A nanobody against a diatom HPt domain-containing protein

The surface this nanobody covers is mostly helical, with acidic side chains lying beside a hydrophobic patch. It belongs to an HPt domain-containing protein from diatoms (Bacillariophyta).

Target sequence: MTSAPSSEFSHVIDYTEAMEQCGDDEEFLRELLSDLRGEVDAQIVKIDEVLKEPVNDQSFLLIMRASHVIKGASSNLMCQQLREGATNLEHAAAGANEIPTEDQASLDAAMEKVREKHVELMKGVESYHAFLKSVHI

Starting nanobody: ELQLVESGGGLVQAGGSLTVSCAASGFTISDRTMGWSRQAPGKERELVAAIDKDGSTDYADTVKGRFTISRDNAKNTLYLQMNSLKPEDTAMYYCAKRSLVIPGSWAYWGQGTQVTVSG

Predicted starting complex, target first:
């Protein structure tokens, strides 16, 4: 039996609401939270791989897609910090995706914004991992 | 503790056989659709075999007739028997659980087990 998370994680997840949506079935919620960890980690790998390479005409689309998956999955589990970080990265990538490939100055500025939102999302991922550790997942 | 732990990978000659295993804890594997996916360097992860709650199985065309998915419910363990291995089967193999957080998708909790086919 695990204890409920401390209030220091209230910005990570609305745990009470998540439990209510699961019919107060803690074992079911724990499996969902583990599924979310795996999905988030996999999508972060995809984003990191894109960011390691020179920008090309697929770079921002790939980041958009990965961020969109994180946003949807985290929303399903009341994980607002991940949802907000993923939403912001998705938005930055969408804006960058609209810039003509020949406009290097605008692409550089857009990539800087994408990297900023990526850092913010990574802070959310770290907080999510810490929350899971705190509830022994 | 909630885990899927893959094991049994290794180096094998083309034409050989290998079985990989996935020990599950924190849920009962017979209550879920389970599967095996693989990821070769530079490629997308692909599902190669699945087994549903009633024991029905499905396979990717590239492995059909060579690979067999099975489970041991008493040990809460999933298996993939791979026969007639080819160099193109070289990949990291992952235990897949039907995702509860994204309907229609697969969840991966483990680090995978490397299978390398030489020759």
């Amino acid at each position: 039996m695990t204890s409920a998370p401390s209030s220091e994680f209230s910005h990570v997840i609305d745990y009470t609401e998540a439990m209510e949506q699961c019919g107060d079935d803690e074992e079911f919620l724990r499996e969902l939270l583990s599924d979310l960890r795996g999905e988030v980690d996999a999508q972060i790998v995809k984003i990191d791989e894109v960011l390691k390479e020179p920008v090309n005409d697929q770079s921002f689309l790939l980041i958009m897609r990965a961020s969109h998956v994180i946003k949807g999955a985290s929303s399903n589990l009341m994980c607002q910090q991940l949802r907000e970080g993923a939403t912001n990265l998705e938005h930055a990538a969408a804006g960058a995706n609209e810039i003509p490939t020949e406009d290097q100055a605008s692409l550089d500025a857009a990539m800087e914004k994408v990297r900023e939102k990526h850092v913010e999302l990574m802070k959310g991922v770290e907080s999510y991992h810490a929350f899971l550790k705190s509830v022994h997942i | 503790e909630l885990q899927l732990v893959e094991s049994g990978g290794g180096l094998v000659q083309a034409g050989g056989s290998l079985t990989v295993s996935c020990a599950a804890s924190g849920f009962t594997i017979s209550d879920r659709t389970m599967g095996w996916s693989r990821q070769a360097p530079g490629k997308e992860r692909e599902l190669v075999a699945a087994i549903d709650k009633d024991g029905s199985t499905d396979y990717a065309d590239t492995v059909k007739g060579r690979f067999t998915i099975s489970r041991d419910n008493a040990k809460n363990t999933l298996y993939l028997q791979m026969n007639s291995l080819k160099p193109e089967d070289t990949a990291m193999y992952y235990c897949a659980k039907r995702s509860l957080v994204i309907p229609g998708s697969w969840a991966y909790w483990g680090q995978g087990t490397q299978v390398t086919v030489s020759g």

All structures here are models, and their binding effects are predicted rather than measured. Numbering is sequential along each chain, with no antibody scheme. Each trial mutates the parent sequence, meaning the best design so far.

Trial 1. Problem: The binder's Asp58, in CDR2, has no steady target contact, while Ile102, in CDR3, rests against target Glu39 and Ala73. What do D58E and I102L do? Solution: Predicted binding is about the same, so the parent sequence stays. Glu58 remains unengaged and Leu102 keeps the same partners, as might be expected of conservative swaps.

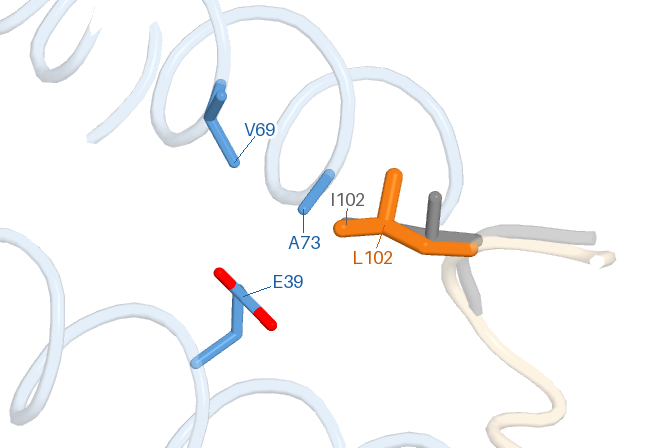
I102L beside target Glu39, Val69 and Ala73, with the old side chain gray, the new one orange and target residues blue. Here and below, any dashes link polar atoms that lie close in one sampled model; the text follows the consensus of the predictions, so the two can differ.

Trial 2. Problem: In CDR3, Lys97 forms salt bridges with target Glu31 and Asp35. Binder Val101 touches target Asp35, Ala73 and Leu77, with a backbone hydrogen bond to Asn76. How do K97Y and V101L fare? Solution: They bring a large predicted loss. No reliable pose emerges; lost charge, crowding or both could be responsible.

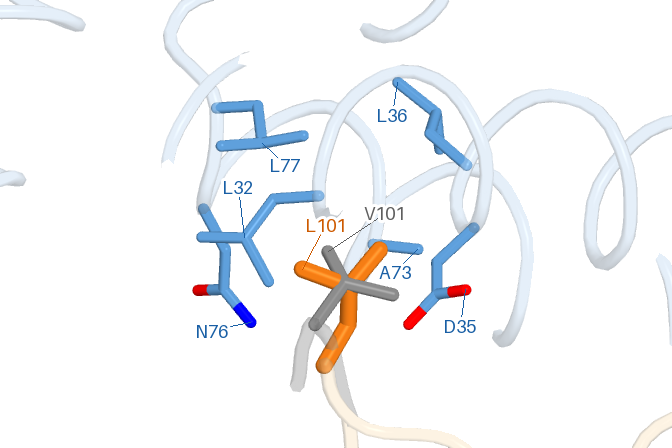
V101L among target Leu32, Asp35, Leu36, Ala73, Asn76 and Leu77.

Trial 3. Problem: Phe27, in CDR1, lies against target Glu31. What happens when F27L replaces its ring with a smaller, branched group? Solution: Predicted binding is much stronger, and F27L joins the parent sequence. Leu27 still touches Glu31. Binder Val101 gains target Leu36 but loses its bond to Asn76, while binder Leu2 and Ile102 leave target Glu31 and Ala73, respectively. These shifts do not readily explain the gain.

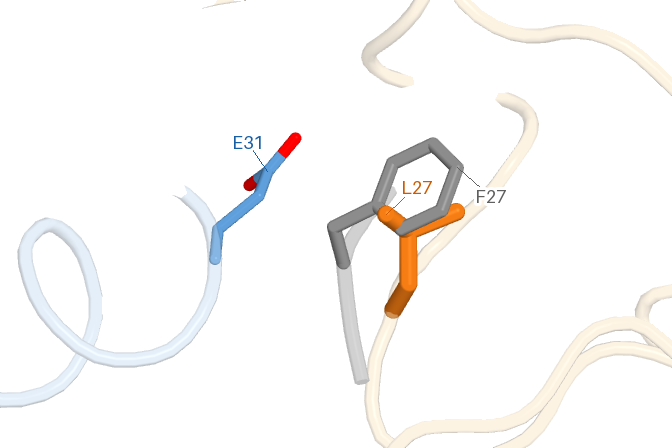
F27L beside target Glu31.

Trial 4. Problem: Arg32, in CDR1, forms a salt bridge with target Glu31, and binder Val101 sits against target Asp35, Leu36, Ala73 and Leu77. What follows from R32T and V101F? Solution: The pair is expected to hurt badly. The binder cannot be placed confidently, perhaps because threonine lacks the charge or phenylalanine is too bulky.

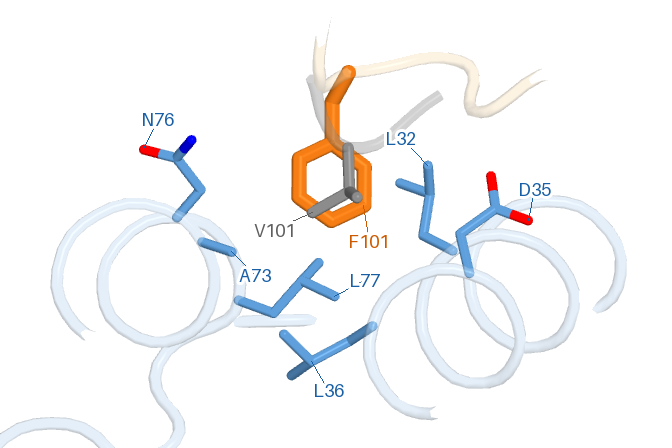
V101F among target Leu32, Asp35, Leu36, Ala73, Asn76 and Leu77.

Trial 5. Problem: Binder Leu27 touches target Glu31, and binder Val101 occupies the hydrophobic patch. What about L27K with V101I? Solution: This is expected to be a much weaker binder. Its pose is uncertain, and the effect of the new charge cannot be separated from that of the larger isoleucine.

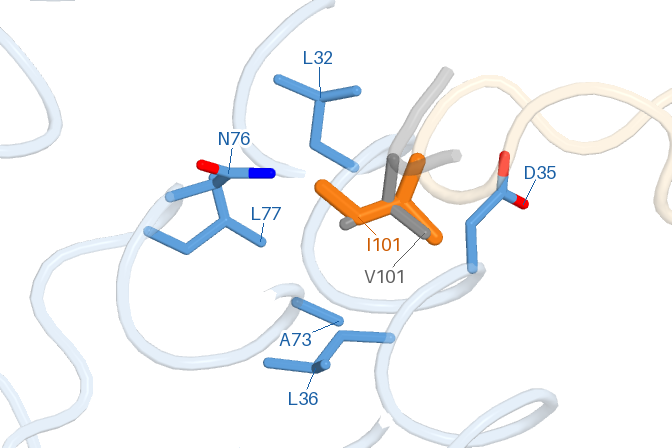
V101I among target Leu32, Asp35, Leu36, Ala73, Asn76 and Leu77.

Trial 6. Problem: Binder Lys97 pairs with target Glu31 and Asp35. What does K97A do alone? Solution: The predicted loss is large, with no dependable pose. Alanine is short and uncharged, which suggests that the salt bridges matter.

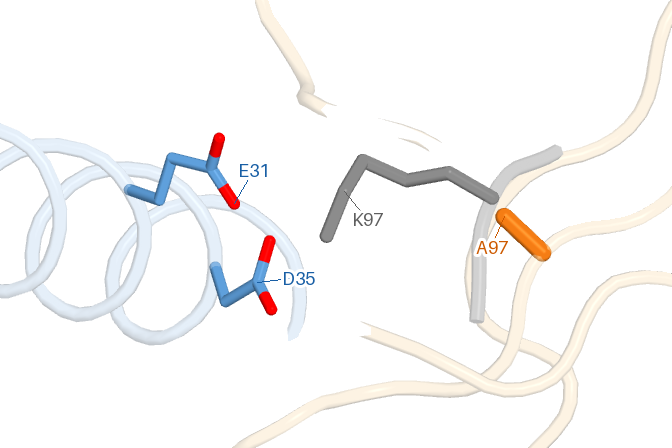
K97A beside target Glu31 and Asp35.

Trial 7. Problem: The binder's Arg32 pairs with target Glu31, and its Ile102 touches target Glu39. What if R32M and I102R relocate the positive charge? Solution: Predicted binding is far weaker. No clear pose supports a new salt bridge to Glu39, and either mutation could be to blame.

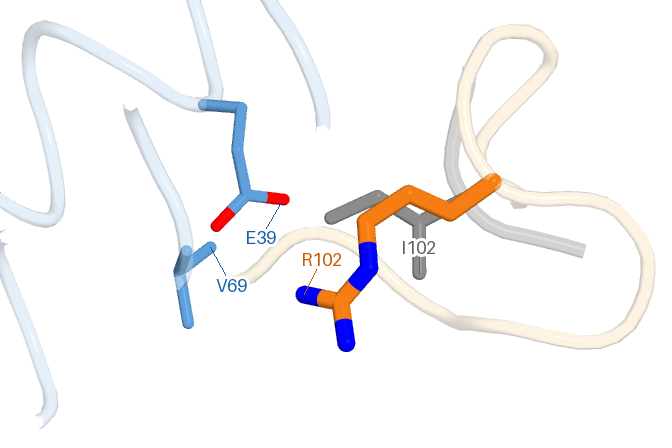
I102R beside target Glu39 and Val69.

Trial 8. Problem: How does R32Y fare, putting an aromatic ring where the binder forms a salt bridge with target Glu31? Solution: It is expected to hurt greatly. The pose becomes unreliable, plausibly because neutral tyrosine cannot replace the charge pairing.

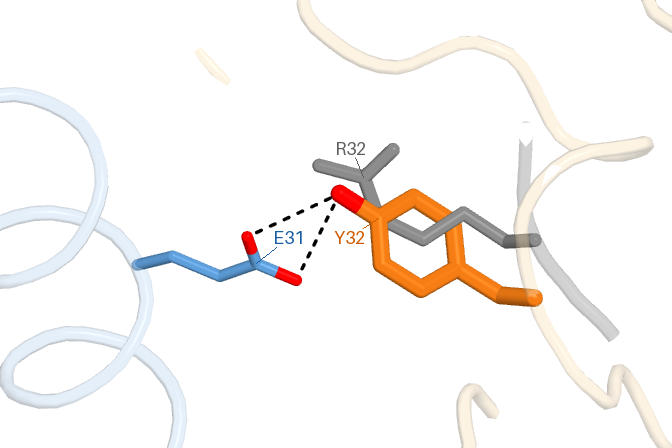
R32Y beside target Glu31.

Trial 9. Problem: Binder Arg32 pairs with target Glu31, while Ser99, in CDR3, only grazes target Asp35. What comes of R32K and S99G? Solution: A large predicted loss follows, without a trustworthy pose. Lysine keeps the charge but may lack arginine's reach, or glycine may loosen the loop.

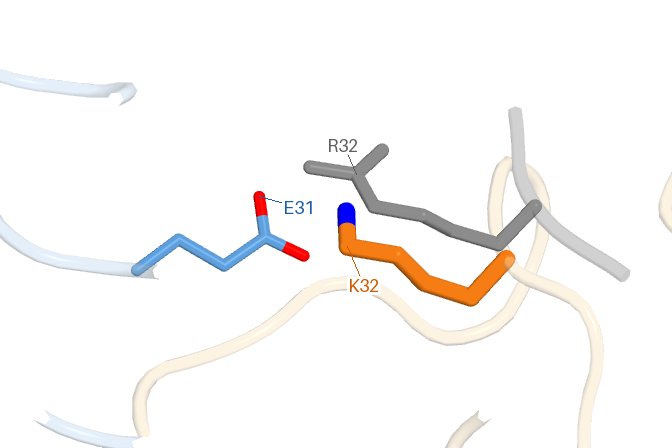
R32K beside target Glu31.

Trial 10. Problem: K97R keeps the binder's positive charge facing target Glu31 and Asp35. How does arginine compare with lysine? Solution: Predicted binding is much weaker. With no convincing pose, charge alone appears insufficient; arginine's broader tip may not fit.

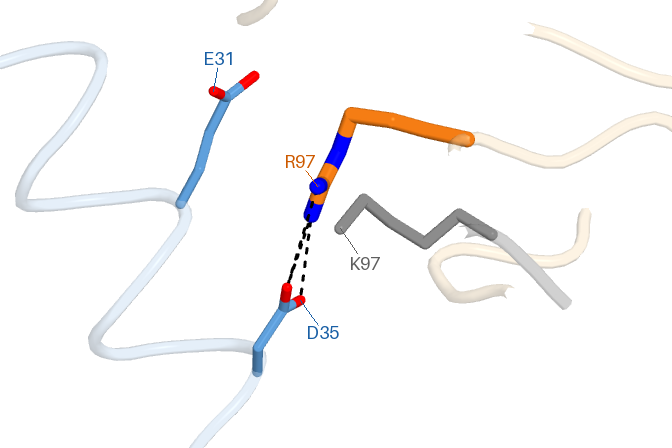
K97R beside target Glu31 and Asp35.

Trial 11. Problem: Binder Ser99 makes only slight contact with target Asp35. What does S99Y do with a larger side chain? Solution: The mutant is expected to be a far weaker binder. Its placement is uncertain, possibly because the ring crowds the loop against the target.

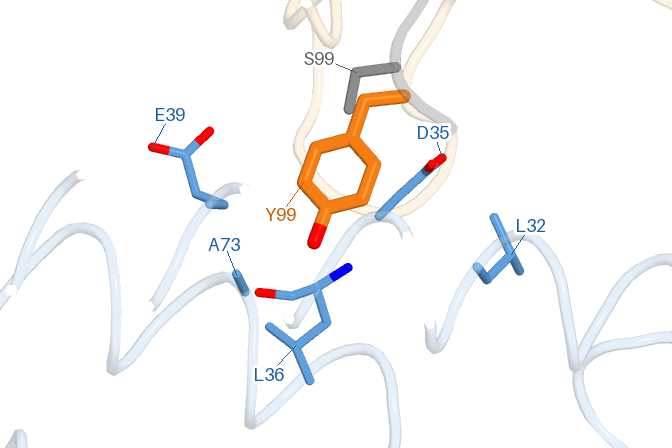
S99Y near target Leu32, Asp35, Leu36, Glu39 and Ala73.

Trial 12. Problem: In CDR3, Arg98 brushes target Asp35 and Ile102 touches target Glu39. What do R98E and I102L do together? Solution: They give a predicted gain, and both enter the parent sequence. Glu98 still hardly meets Asp35, Leu102 adds target Ala73, and binder Val101 regains its backbone bond to target Asn76. The loop may sit better, though neither mutation is tested alone.

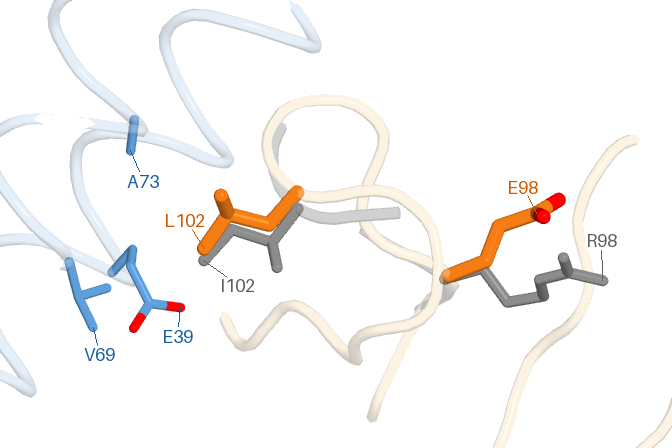
I102L and R98E, with target Glu39, Val69 and Ala73.

Trial 13. Problem: Ala107, in CDR3, nestles against target Asp35. What is the effect of A107P? Solution: It is expected to hurt severely. No reliable pose is found, and proline's constrained backbone may distort the loop.

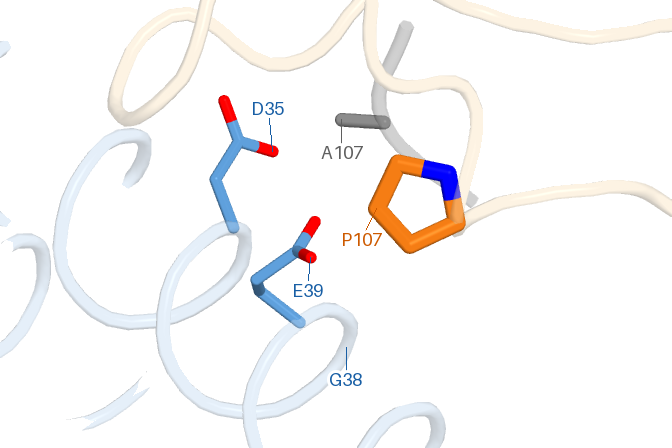
A107P near target Asp35, Gly38 and Glu39.

Trial 14. Problem: The binder's Ala107 meets target Asp35, and its Tyr108 skims target Gly38. How do A107I and Y108R fare? Solution: Predicted binding is much weaker, and the pose is unresolved. Added bulk at 107 or the loss of tyrosine could be the cause.

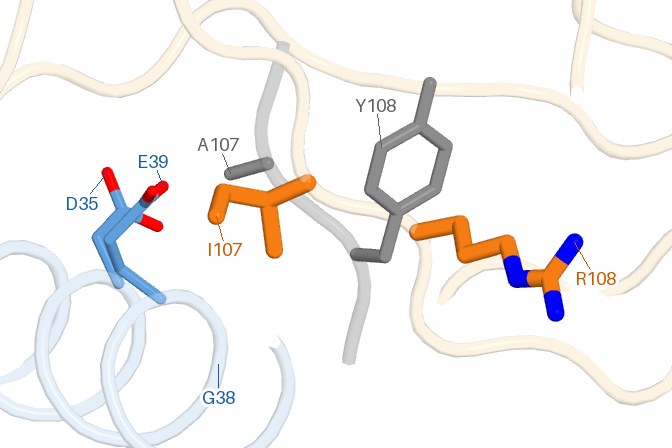
A107I and Y108R near target Asp35, Gly38 and Glu39.

Trial 15. Problem: In CDR3, Trp106 and Tyr108 scarcely reach target Glu39 and Gly38, respectively. What about the aromatic swaps W106Y and Y108F? Solution: The predicted loss is large. Neither new residue holds a steady target contact. Binder Val101 gains target Leu32 and binder Ser105 bonds to Glu39, but contacts with target Arg30 and Asn76 slip, as does binder Leu102's with target Ala73. The original rings may support the loop's shape.

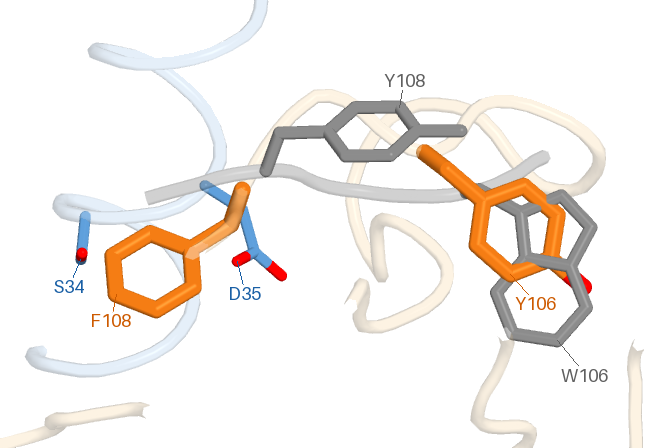
Y108F and W106Y, with target Ser34 and Asp35.

Trial 16. Problem: Binder Tyr108 lightly touches target Gly38. What does Y108N, a smaller polar replacement, do? Solution: It is expected to hurt greatly, even though Asn108 hydrogen-bonds to target Ser34 and Asp35. Among other shifts, binder Val101 gains target Leu32 but loses Leu77 and the Asn76 bond, suggesting that tyrosine helps position CDR3.

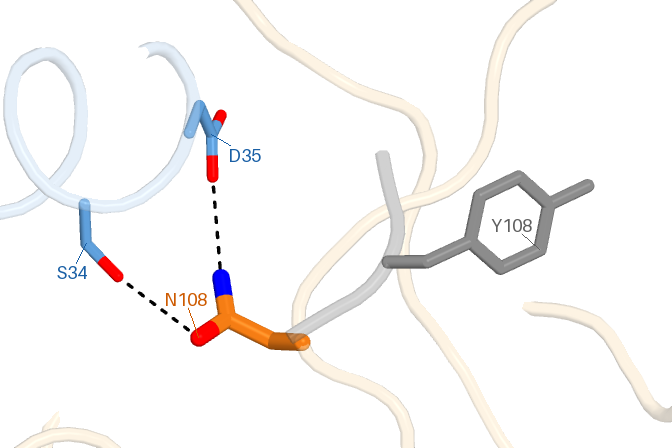
Y108N beside target Ser34 and Asp35.

Trial 17. Problem: Ser30 in CDR1 and Asp54 in CDR2 lack steady target contacts. What do S30R and D54E change? Solution: Predicted binding holds level, and neither is kept. The new side chains also stay unengaged, which probably explains it.

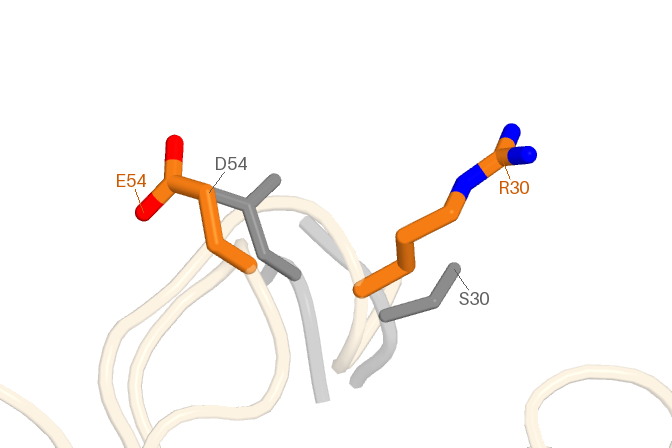
S30R and D54E, with no target residue close enough to draw.

Trial 18. Problem: Binder Leu102 lies against target Glu39 and Ala73. How does L102F fare? Solution: Predicted binding is essentially unchanged, so the parent sequence stays. Phe102 adds target Val69, while binder Val101 gains target Leu32 but gives up Leu77 and the Asn76 bond. These changes may cancel.

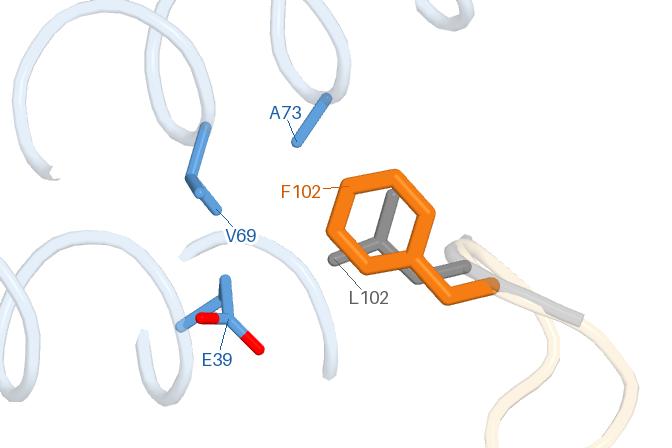
L102F beside target Glu39, Val69 and Ala73.

The best design carries F27L, R98E and I102L. It has a confidently modelled interface and is expected to be a much stronger binder than the starting nanobody.

Final sequence: ELQLVESGGGLVQAGGSLTVSCAASGLTISDRTMGWSRQAPGKERELVAAIDKDGSTDYADTVKGRFTISRDNAKNTLYLQMNSLKPEDTAMYYCAKESLVLPGSWAYWGQGTQVTVSG

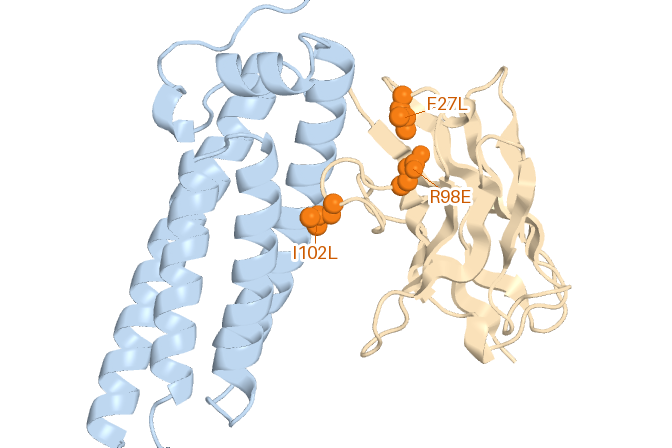
The final complex, with the target pale blue, the binder pale orange and side chains that differ from the start as orange spheres.

For this target, the predictions favor well-placed positive charges facing the acidic helix: binder Arg32 at target Glu31, and binder Lys97, specifically lysine, at target Glu31 and Asp35. Beside them, they favor a hydrophobic CDR3 tip. Its Leu100 covers target Phe28 and Leu32, its Val101 meets target Leu36, Ala73 and Leu77, and backbone hydrogen bonds reach target Asp35 and Asn76. Binder position 102 accepts isoleucine, leucine or phenylalanine. The binder's small Ala107 and framework Trp109 also engage target Asp35.

Direct contact is only part of the story, since the predictions prefer leucine at binder position 27 and tyrosine at 108 despite their marginal place in the final interface. They disfavor removing the salt bridges, or giving the binder tyrosine at 99 or proline at 107. Enlarging Val101 also looks risky, although it is only tried alongside other mutations.